Side-chain changes in an antibody Fv directed at a cyclophilin-like domain

The target was a cyclophilin-like domain-containing protein from Actinomycetes, possibly a single domain of it: MGTAIRFRNVHTFIDVTIDEDNPTVRSLIDQLPLTNLNFADNAGLEKLVRLPHKLTIAGSPASGIHPGDLICFTPWNSIAFWYDPAGYKPNKKLVHLGRYRATMTQLEQITAAPVTAEVLTA

The starting binder was an antibody Fv: VH: QVQLVQSGAEVKKPGASVKVSCKASGYTFTDHYLHWVRQAPGQGLEWMGRIHPGDGFAKYAPRLQDRVTMTRDTSTSTVYMELSSLRSEDTAVYYCARLVHTQRNYRDVWGQGTTVTVSS VL: DVVMTQSPLSLPVTLGQPASISCKSSQSLEQYLLGNLLNWFQQRPGQSPRRLIYKASDRDSGVPDRFSGSGSGTDFTLKISRVEAEDVGVYYCMQLQQFPRTFGQGTRLEIK

Folding the sequences together gives this model.
Amino acid sequence: MGTAIRFRNVHTFIDVTIDEDNPTVRSLIDQLPLTNLNFADNAGLEKLVRLPHKLTIAGSPASGIHPGDLICFTPWNSIAFWYDPAGYKPNKKLVHLGRYRATMTQLEQITAAPVTAEVLTA
Amino acid sequence: QVQLVQSGAEVKKPGASVKVSCKASGYTFTDHYLHWVRQAPGQGLEWMGRIHPGDGFAKYAPRLQDRVTMTRDTSTSTVYMELSSLRSEDTAVYYCARLVHTQRNYRDVWGQGTTVTVSS
Amino acid sequence: DVVMTQSPLSLPVTLGQPASISCKSSQSLEQYLLGNLLNWFQQRPGQSPRRLIYKASDRDSGVPDRFSGSGSGTDFTLKISRVEAEDVGVYYCMQLQQFPRTFGQGTRLEIK
């Protein structure tokens, strides 16, 4: 099943394709739709937001990061669009949620206004 | 091998503009940010901004954002930095650089520098 | 802007002796995933800068092990265990935590 999550605001949208089945991504989907998500840039590496409700972490495999990943950082209960081309090595504090394609313009626009995240059903 | 080769020295009058080029080779041009850093004579380093060559998006230092423009030409693997309304304090060596955050396997690479002299 | 303050600005050192350079930032450089986003650069006379240390303490490839970086949060140190003639130049710290990226003022290392 090809599940996707749309992150949209008044300027743009970014669609995330769910390509893993893990407890964390299931927990995220169970919370959708989420509104008023205020993404911010972190160090020129990622656009991130802390989620209002805890994600389930137990049972999810550790992940690395590559550009185009949507990643959870478990200590902050955050999700992020990672875009730095260097990526990051596997770490137990990271959970892979999905893949996205976006231009740098879309990534800047996603931080410019509050975001709604919602499941896209075929 | 990775190289950044910059255009030659420039002498300008106050109020003019200068456009410095930086040609990249030895790596996939669109995969890495290119930064511009300048250094006035006898002074330290000042970050001017960076450009993503893949889509041309640039981020500038706030002090310079009204006068600096960064562009690229993917067909020639070249980035450009243009500084307008030149002042004598813009006299500096201008460097382009591929600066990577944290990866030990990707090295920072600096161009040779371009001297821009602004004098009346 | 994050202000980076180096000390000393001038550092005369006898060959073979240790050298230590301080860099302080006006706010924390700790990034939750990557650690401390502080790089050290060396600029030899007449040359472009060269990265020595990234993430406050990680030596770049090809950098002699007499160079070491330490510190966290707002206080960072570059050390040279035994200064050699080739170490003459200006040393800069740079923060990568925020835009604009900012450098310290530089520390000129000289052999006395």

Binder residues are marked HC (heavy chain) or LC (light chain), and unmarked residues belong to the target. Numbering is sequential along each chain and follows no antibody scheme. All structures and changes in binding were computed from modelled interfaces, and none was measured.

At one part of the site, LC Tyr32, Leu33 and Leu34 of CDR-L1 covered a largely hydrophobic target surface comprising Leu45, Glu46, Phe73, Trp76, Trp82, Tyr88 and Leu94. At another, CDR-H2 lay against the helical residues Met104 and Glu108. CDR-H3 and CDR-L3 met the stretch from Ala43 to Leu45, and CDR-H3 also reached Ala86. Each design was made from, and compared with, the best sequence up to that point, called the parent sequence.

The first design carried LC L34F, replacing a leucine that packed against target Leu45 and Tyr88. Once this change was made, the binder was predicted to hold the target more tightly. The phenylalanine kept both contacts and also reached Trp82, so its larger ring probably filled this aromatic patch more completely. The design became the parent sequence.

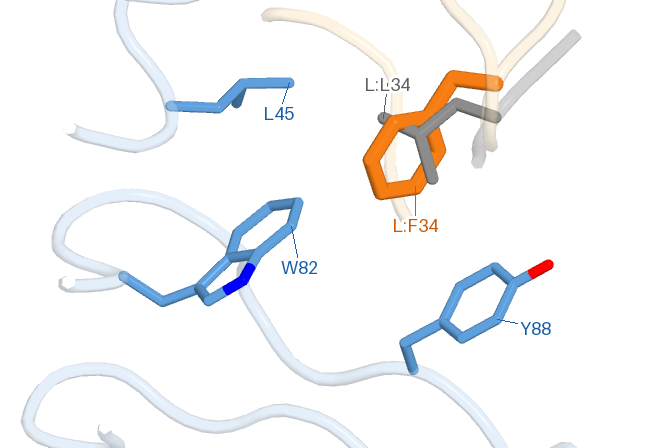
LC L34F with target Leu45, Trp82 and Tyr88, showing the old side chain in gray, the new one in orange and the target residues in blue. The close-ups each come from a single predicted structure, whose polar contacts are dashed; the discussion ignores those that don't recur across predictions.

The second design introduced HC F57I in CDR-H2, where the phenylalanine rested on target Met104 and Glu108. Under this change, the modelled interaction was strongly disfavoured. The isoleucine could not be placed with confidence, so the contacts offered no explanation, although a short, β-branched side chain may have been a poor substitute for a flat ring. The parent sequence was retained.

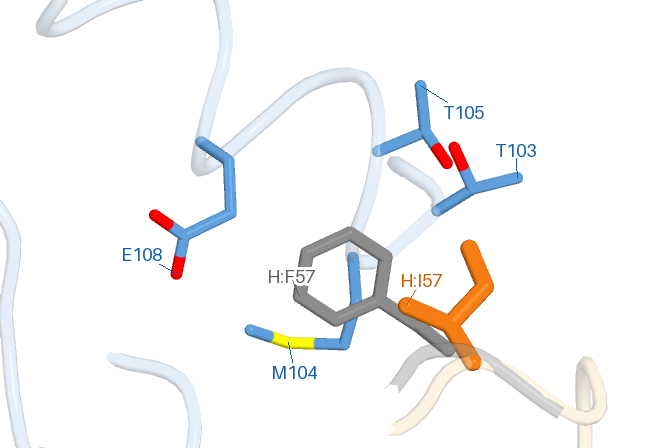
HC F57I beside target Thr103, Met104, Thr105 and Glu108.

The third design, HC F57L, replaced the same ring over Met104 and Glu108 with leucine. Predicted affinity, with the parent sequence as reference, decreased. The placement was again uncertain, but the two aliphatic replacements together suggested that hydrophobicity alone was insufficient here. The change was dropped.

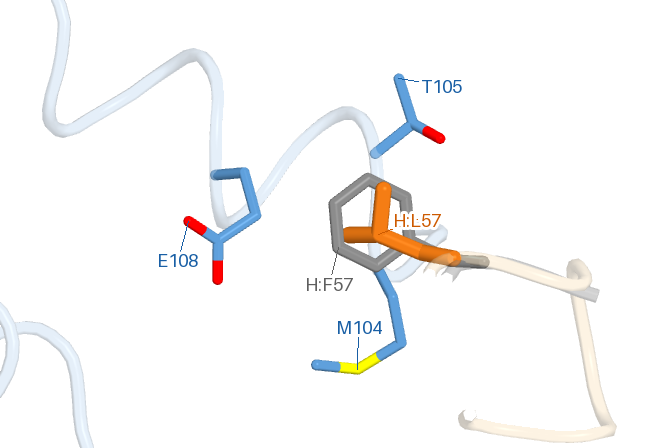
HC F57L beside target Met104, Thr105 and Glu108.

In the fourth design, HC Y33F removed the hydroxyl from a CDR-H1 tyrosine that lay against target Asp84. With this change, computed affinity rose sharply. The phenylalanine contacted Tyr83 and Met104 as well as Asp84. Elsewhere, HC Asp55 gained a hydrogen bond to Thr105, while HC His101 lost its bond to the Ala43 backbone. A hydroxyl is costly to bury without a partner, and its removal may have let the ring settle among nonpolar neighbours. This design became the parent sequence.

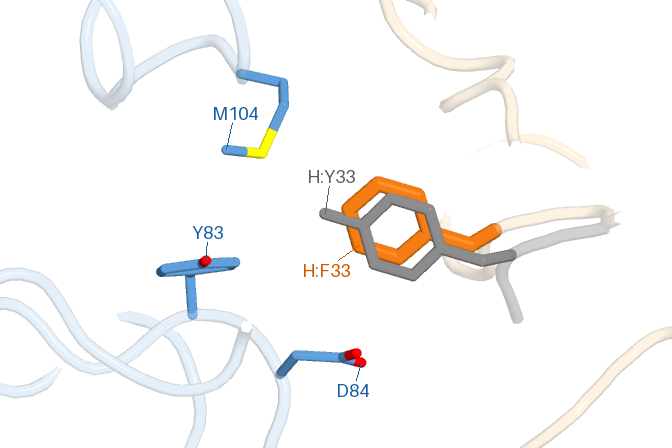
HC Y33F with target Tyr83, Asp84 and Met104.

The fifth design applied HC F57I to the new parent sequence, in which the ring still covered Met104 and Glu108. The change sent predicted binding far down. Isoleucine touched Met104 but no longer Glu108, and HC Asp55 lost its hydrogen bonds to the side chain and backbone of Thr105, although HC Gln103 gained contact with Pro85. The ring therefore seemed both to span the helix and to help position the neighbouring aspartate. The change was not kept.

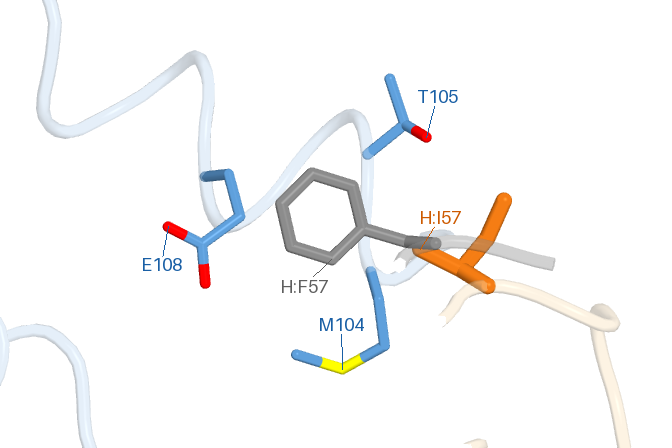
HC F57I with target Met104, Thr105 and Glu108.

The sixth design combined HC F57Q, LC Y32F and LC F34Y. Beforehand, HC Phe57 touched Met104 and Glu108, and LC Phe34 touched Leu45, Trp82 and Tyr88. LC Tyr32 hydrogen-bonded to Glu46 and packed against it, Phe73 and Trp76. Once these changes were made, the binder was expected to bind much more loosely. HC Gln57 and LC Tyr34 kept the same neighbours, LC Phe32 contacted Phe73 and Lys93 without the Glu46 bond, and LC Gln31 gained a hydrogen bond to Asn42. Polar groups placed against hydrophobic surfaces may have been costly, but no single change could be blamed. The parent sequence stood.

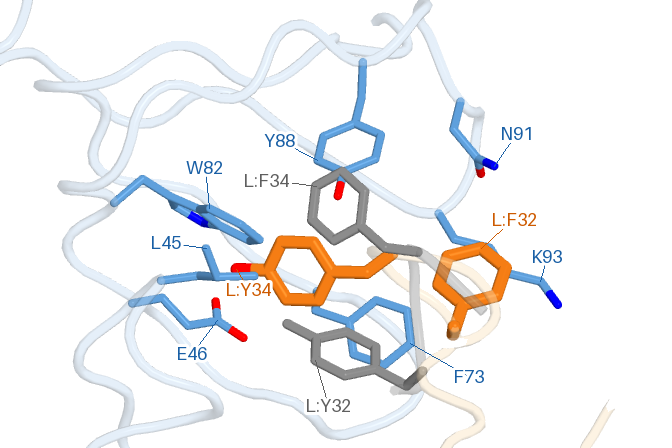
LC F34Y and LC Y32F among target Leu45, Glu46, Phe73, Trp82, Tyr88 and Lys93.

The seventh design carried HC H52A, H101S and Q103T, at positions that had touched target Met104, Leu45 and Ala86, respectively. Under these changes, the predicted interaction was favoured. HC Ala52 still met Met104 and HC Thr103 still met Ala86, whereas HC Ser101 made no consistent target contact and LC Gln31 now lay against Leu45. Smaller side chains may have eased crowding around CDR-H2 and CDR-H3, though their separate contributions were unresolved. All three changes passed into the parent sequence.

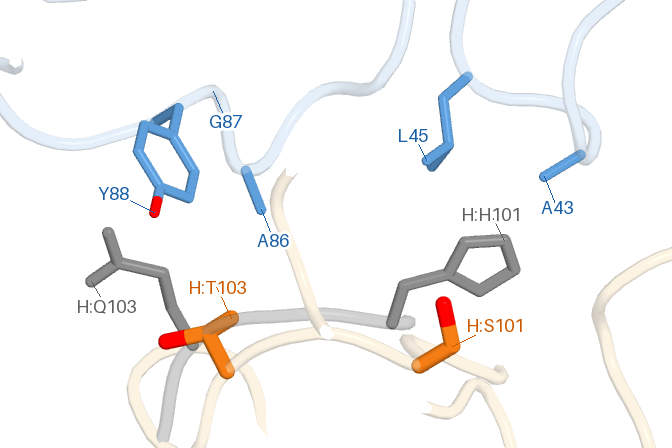
HC Q103T and HC H101S near target Ala43, Leu45, Ala86, Gly87 and Tyr88.

The eighth design, LC Y32L, replaced the tyrosine that hydrogen-bonded to target Glu46 and touched Glu46, Leu48, Phe73 and Trp76. With this change, modelled affinity stayed about where it was. Leucine sat against Phe73 and Pro75. LC Gln31 traded its Leu45 contact for a hydrogen bond to Asn42, HC Thr102 reached Leu45, and LC Leu33 exchanged Trp82 for Asn91. These adjustments may have offset the lost tyrosine contacts. The parent sequence was kept.

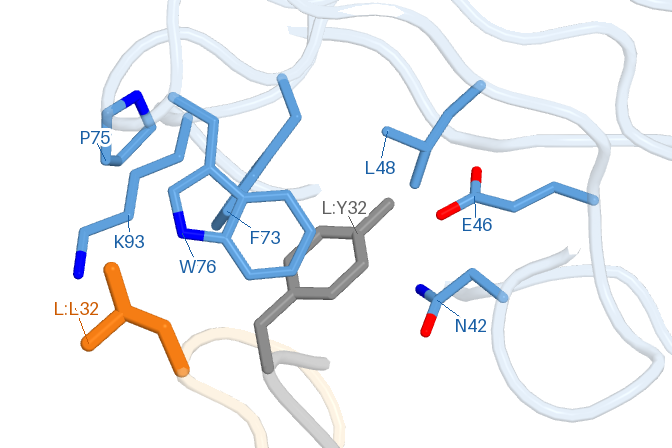
LC Y32L with target Asn42, Glu46, Leu48, Phe73, Pro75 and Trp76.

The ninth design combined HC F57L, HC Y106L and LC R101Y. In the parent sequence, HC Phe57 covered Met104, Thr105 and Glu108, HC Tyr106 touched Ala86, and LC Arg101 hydrogen-bonded to the Ala43 backbone. Together the changes brought predicted binding down. HC Leu57 missed Thr105, HC Leu106 met Pro85 in place of Ala86, and LC Tyr101 only grazed Ala43 and Gly44, while HC Thr102 gained contact with Leu45. HC F57L had already been unfavourable alone, so any added cost of the lost hydrogen bond was uncertain. None of the changes was retained.

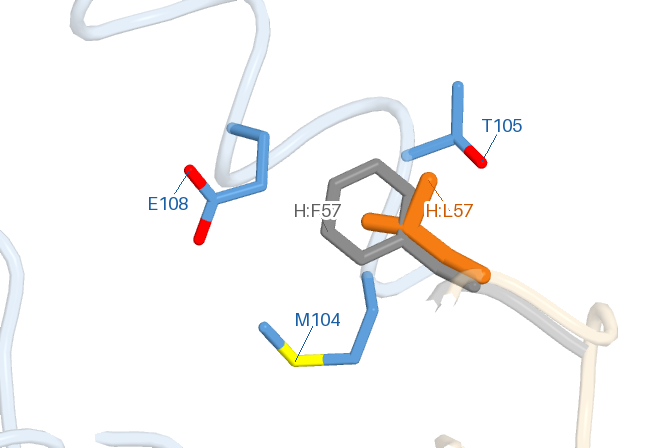
HC F57L against target Met104, Thr105 and Glu108.

The tenth design, HC R50V, altered a CDR-H2 arginine that only brushed target Gly44, Tyr83 and Met104. Once valine was in place, the binder was predicted to bind more loosely. Valine had no lasting target contact, HC Phe57 lost Thr105, LC Phe99 lost Gly44, and LC Arg101 lost its bond to Ala43. The arginine probably supported the arrangement of CDR-H2 and CDR-L3 despite its slight direct contact. It remained in the parent sequence.

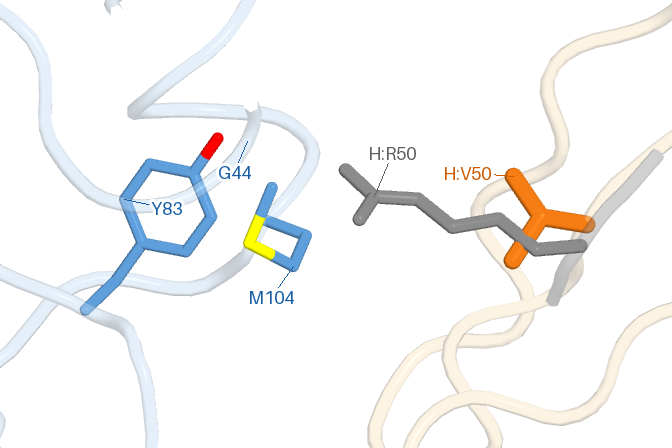
HC R50V near target Gly44, Tyr83 and Met104.

In the eleventh design, HC F57Y added a hydroxyl to the ring over target Met104, Thr105 and Glu108. Under this change, the computed interaction was essentially unaffected. Tyrosine preserved those contacts, consistent with a position that preferred an aromatic ring and had room for a hydroxyl at its tip. The parent sequence kept phenylalanine.

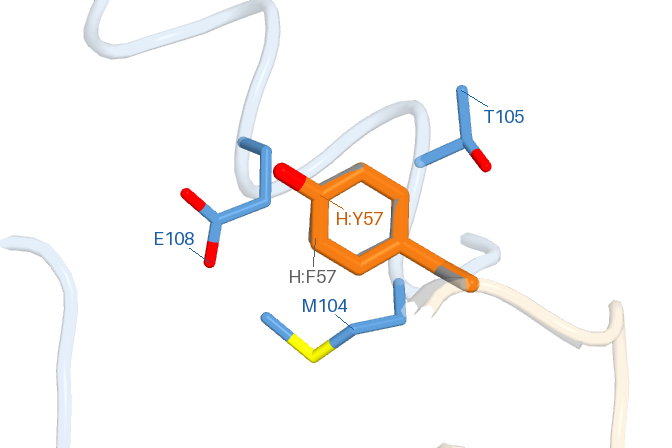
HC F57Y beside target Met104, Thr105 and Glu108.

The twelfth design carried HC A52F, HC V100M and LC Q31W. HC Ala52 had contacted Met104, HC Val100 had skimmed Ala86, and LC Gln31 had rested on Leu45. Relative to the parent sequence, expected affinity decreased. LC Trp31 hydrogen-bonded to Asn42 and spread over Asn42, Ala43, Leu45, Glu46 and Trp82, while HC Phe52 stayed on Met104 and HC Met100 lightly touched Pro85. However, HC Phe57 lost Thr105 and HC Lys59 lost a salt bridge to Glu108. Bulk at HC position 52 may have displaced CDR-H2, although this design did not isolate it. The changes were discarded.

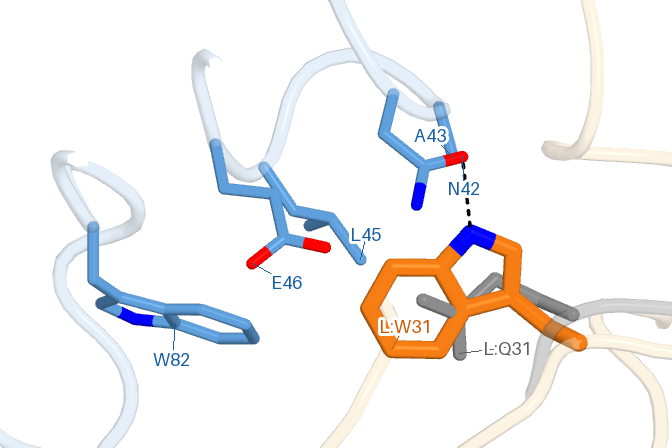
LC Q31W with target Asn42, Ala43, Leu45, Glu46 and Trp82.

The thirteenth design, HC D31I, replaced a CDR-H1 aspartate in marginal contact with target Pro85. With this change, predicted affinity remained about level. Isoleucine packed against Pro85, but the contact was perhaps too peripheral to matter. The parent sequence was unchanged.

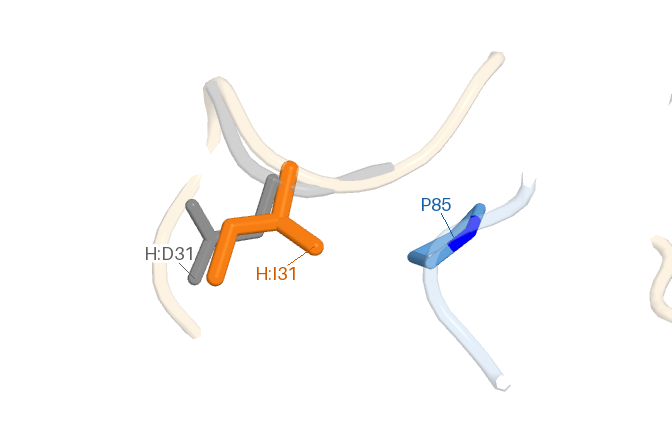
HC D31I next to target Pro85.

The fourteenth design made LC Y32F alone, removing the hydroxyl from the tyrosine that bonded to Glu46 and also touched Leu48, Phe73 and Trp76. This left modelled binding roughly flat against the parent sequence, which was retained. Phenylalanine contacted Phe73, Pro75 and Trp76. Hydrogen bonds appeared from HC Ser101 to Asp84 and from LC Gln31 to Asn42, and HC Arg104 reached Tyr88. Meanwhile HC Thr103 lost Ala86, LC Gln31 lost Leu45 and LC Leu33 lost Trp82. The Glu46 bond again seemed replaceable, which pointed to HC F57Q or LC F34Y as the likelier cost in the sixth design, albeit on a different parent sequence.

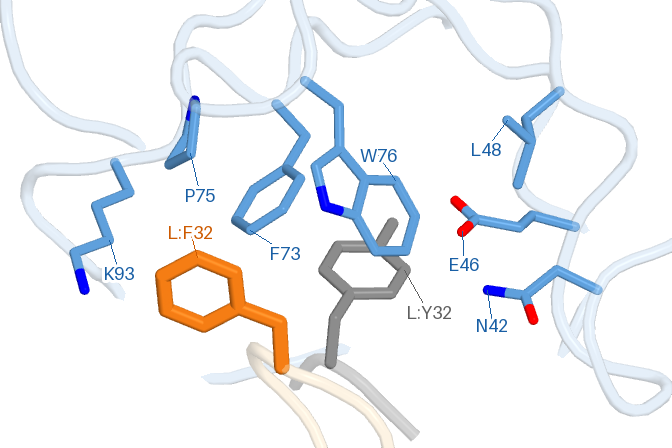
LC Y32F with target Asn42, Glu46, Leu48, Phe73, Pro75 and Trp76.

The fifteenth design, HC A52Y, put a tyrosine where alanine touched target Met104. Computed affinity decreased in comparison with the parent sequence. Tyrosine still met Met104, but HC His32 lost Pro85, HC Phe57 lost Thr105 and HC Thr103 lost Ala86. The Thr105 contact had also vanished in the design containing HC A52F, suggesting that a large ring here pushed neighbouring residues off the target. The change was not carried forward.

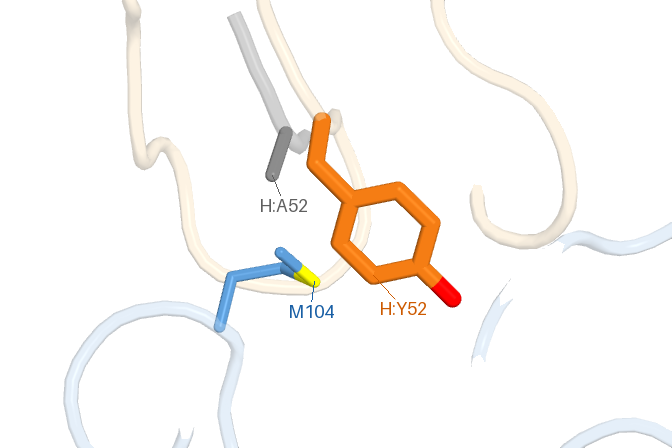
HC A52Y next to target Met104.

The best design overall was the seventh, which carried LC L34F and HC Y33F, H52A, H101S and Q103T. It had a confidently modelled interface and was predicted to bind far better than the starting Fv.

Its sequence was: VH: QVQLVQSGAEVKKPGASVKVSCKASGYTFTDHFLHWVRQAPGQGLEWMGRIAPGDGFAKYAPRLQDRVTMTRDTSTSTVYMELSSLRSEDTAVYYCARLVSTTRNYRDVWGQGTTVTVSS VL: DVVMTQSPLSLPVTLGQPASISCKSSQSLEQYLFGNLLNWFQQRPGQSPRRLIYKASDRDSGVPDRFSGSGSGTDFTLKISRVEAEDVGVYYCMQLQQFPRTFGQGTRLEIK

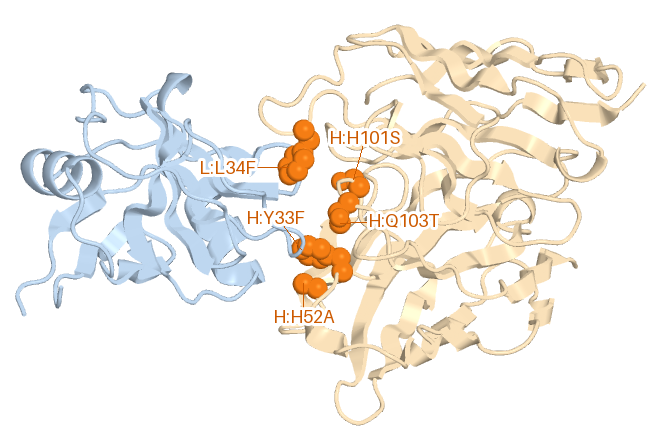
The whole final complex, with the target in pale blue, the binder in pale orange and the side chains that differ from the start as orange spheres.

The predictions favoured a binder that covered two hydrophobic regions of this target. Around Met104, they preferred phenylalanine over tyrosine at HC 33, either of those rings at HC 57, and a small residue at HC 52. Polar contacts bordered this packing, with HC Asp55 hydrogen-bonded to Thr105 and the Met104 backbone, and HC Lys59 paired with Glu108. Around Leu45, Trp82 and Tyr88, they preferred phenylalanine over leucine at LC 34, beside LC Leu33, which supplied further packing and a backbone hydrogen bond to Tyr88. LC Phe99 met Gly44 and LC Arg101 bonded to the Ala43 backbone, apparently with support from HC Arg50.

LC 32 tolerated tyrosine, phenylalanine or leucine, and HC 31 tolerated aspartate or isoleucine. The predictions argued against aliphatic residues at HC 57, especially isoleucine, against a bulky ring at HC 52, and against shortening HC Arg50 to valine. Additional contact elsewhere brought no predicted gain when the contacts of CDR-H2 with the Met104 helix were disturbed.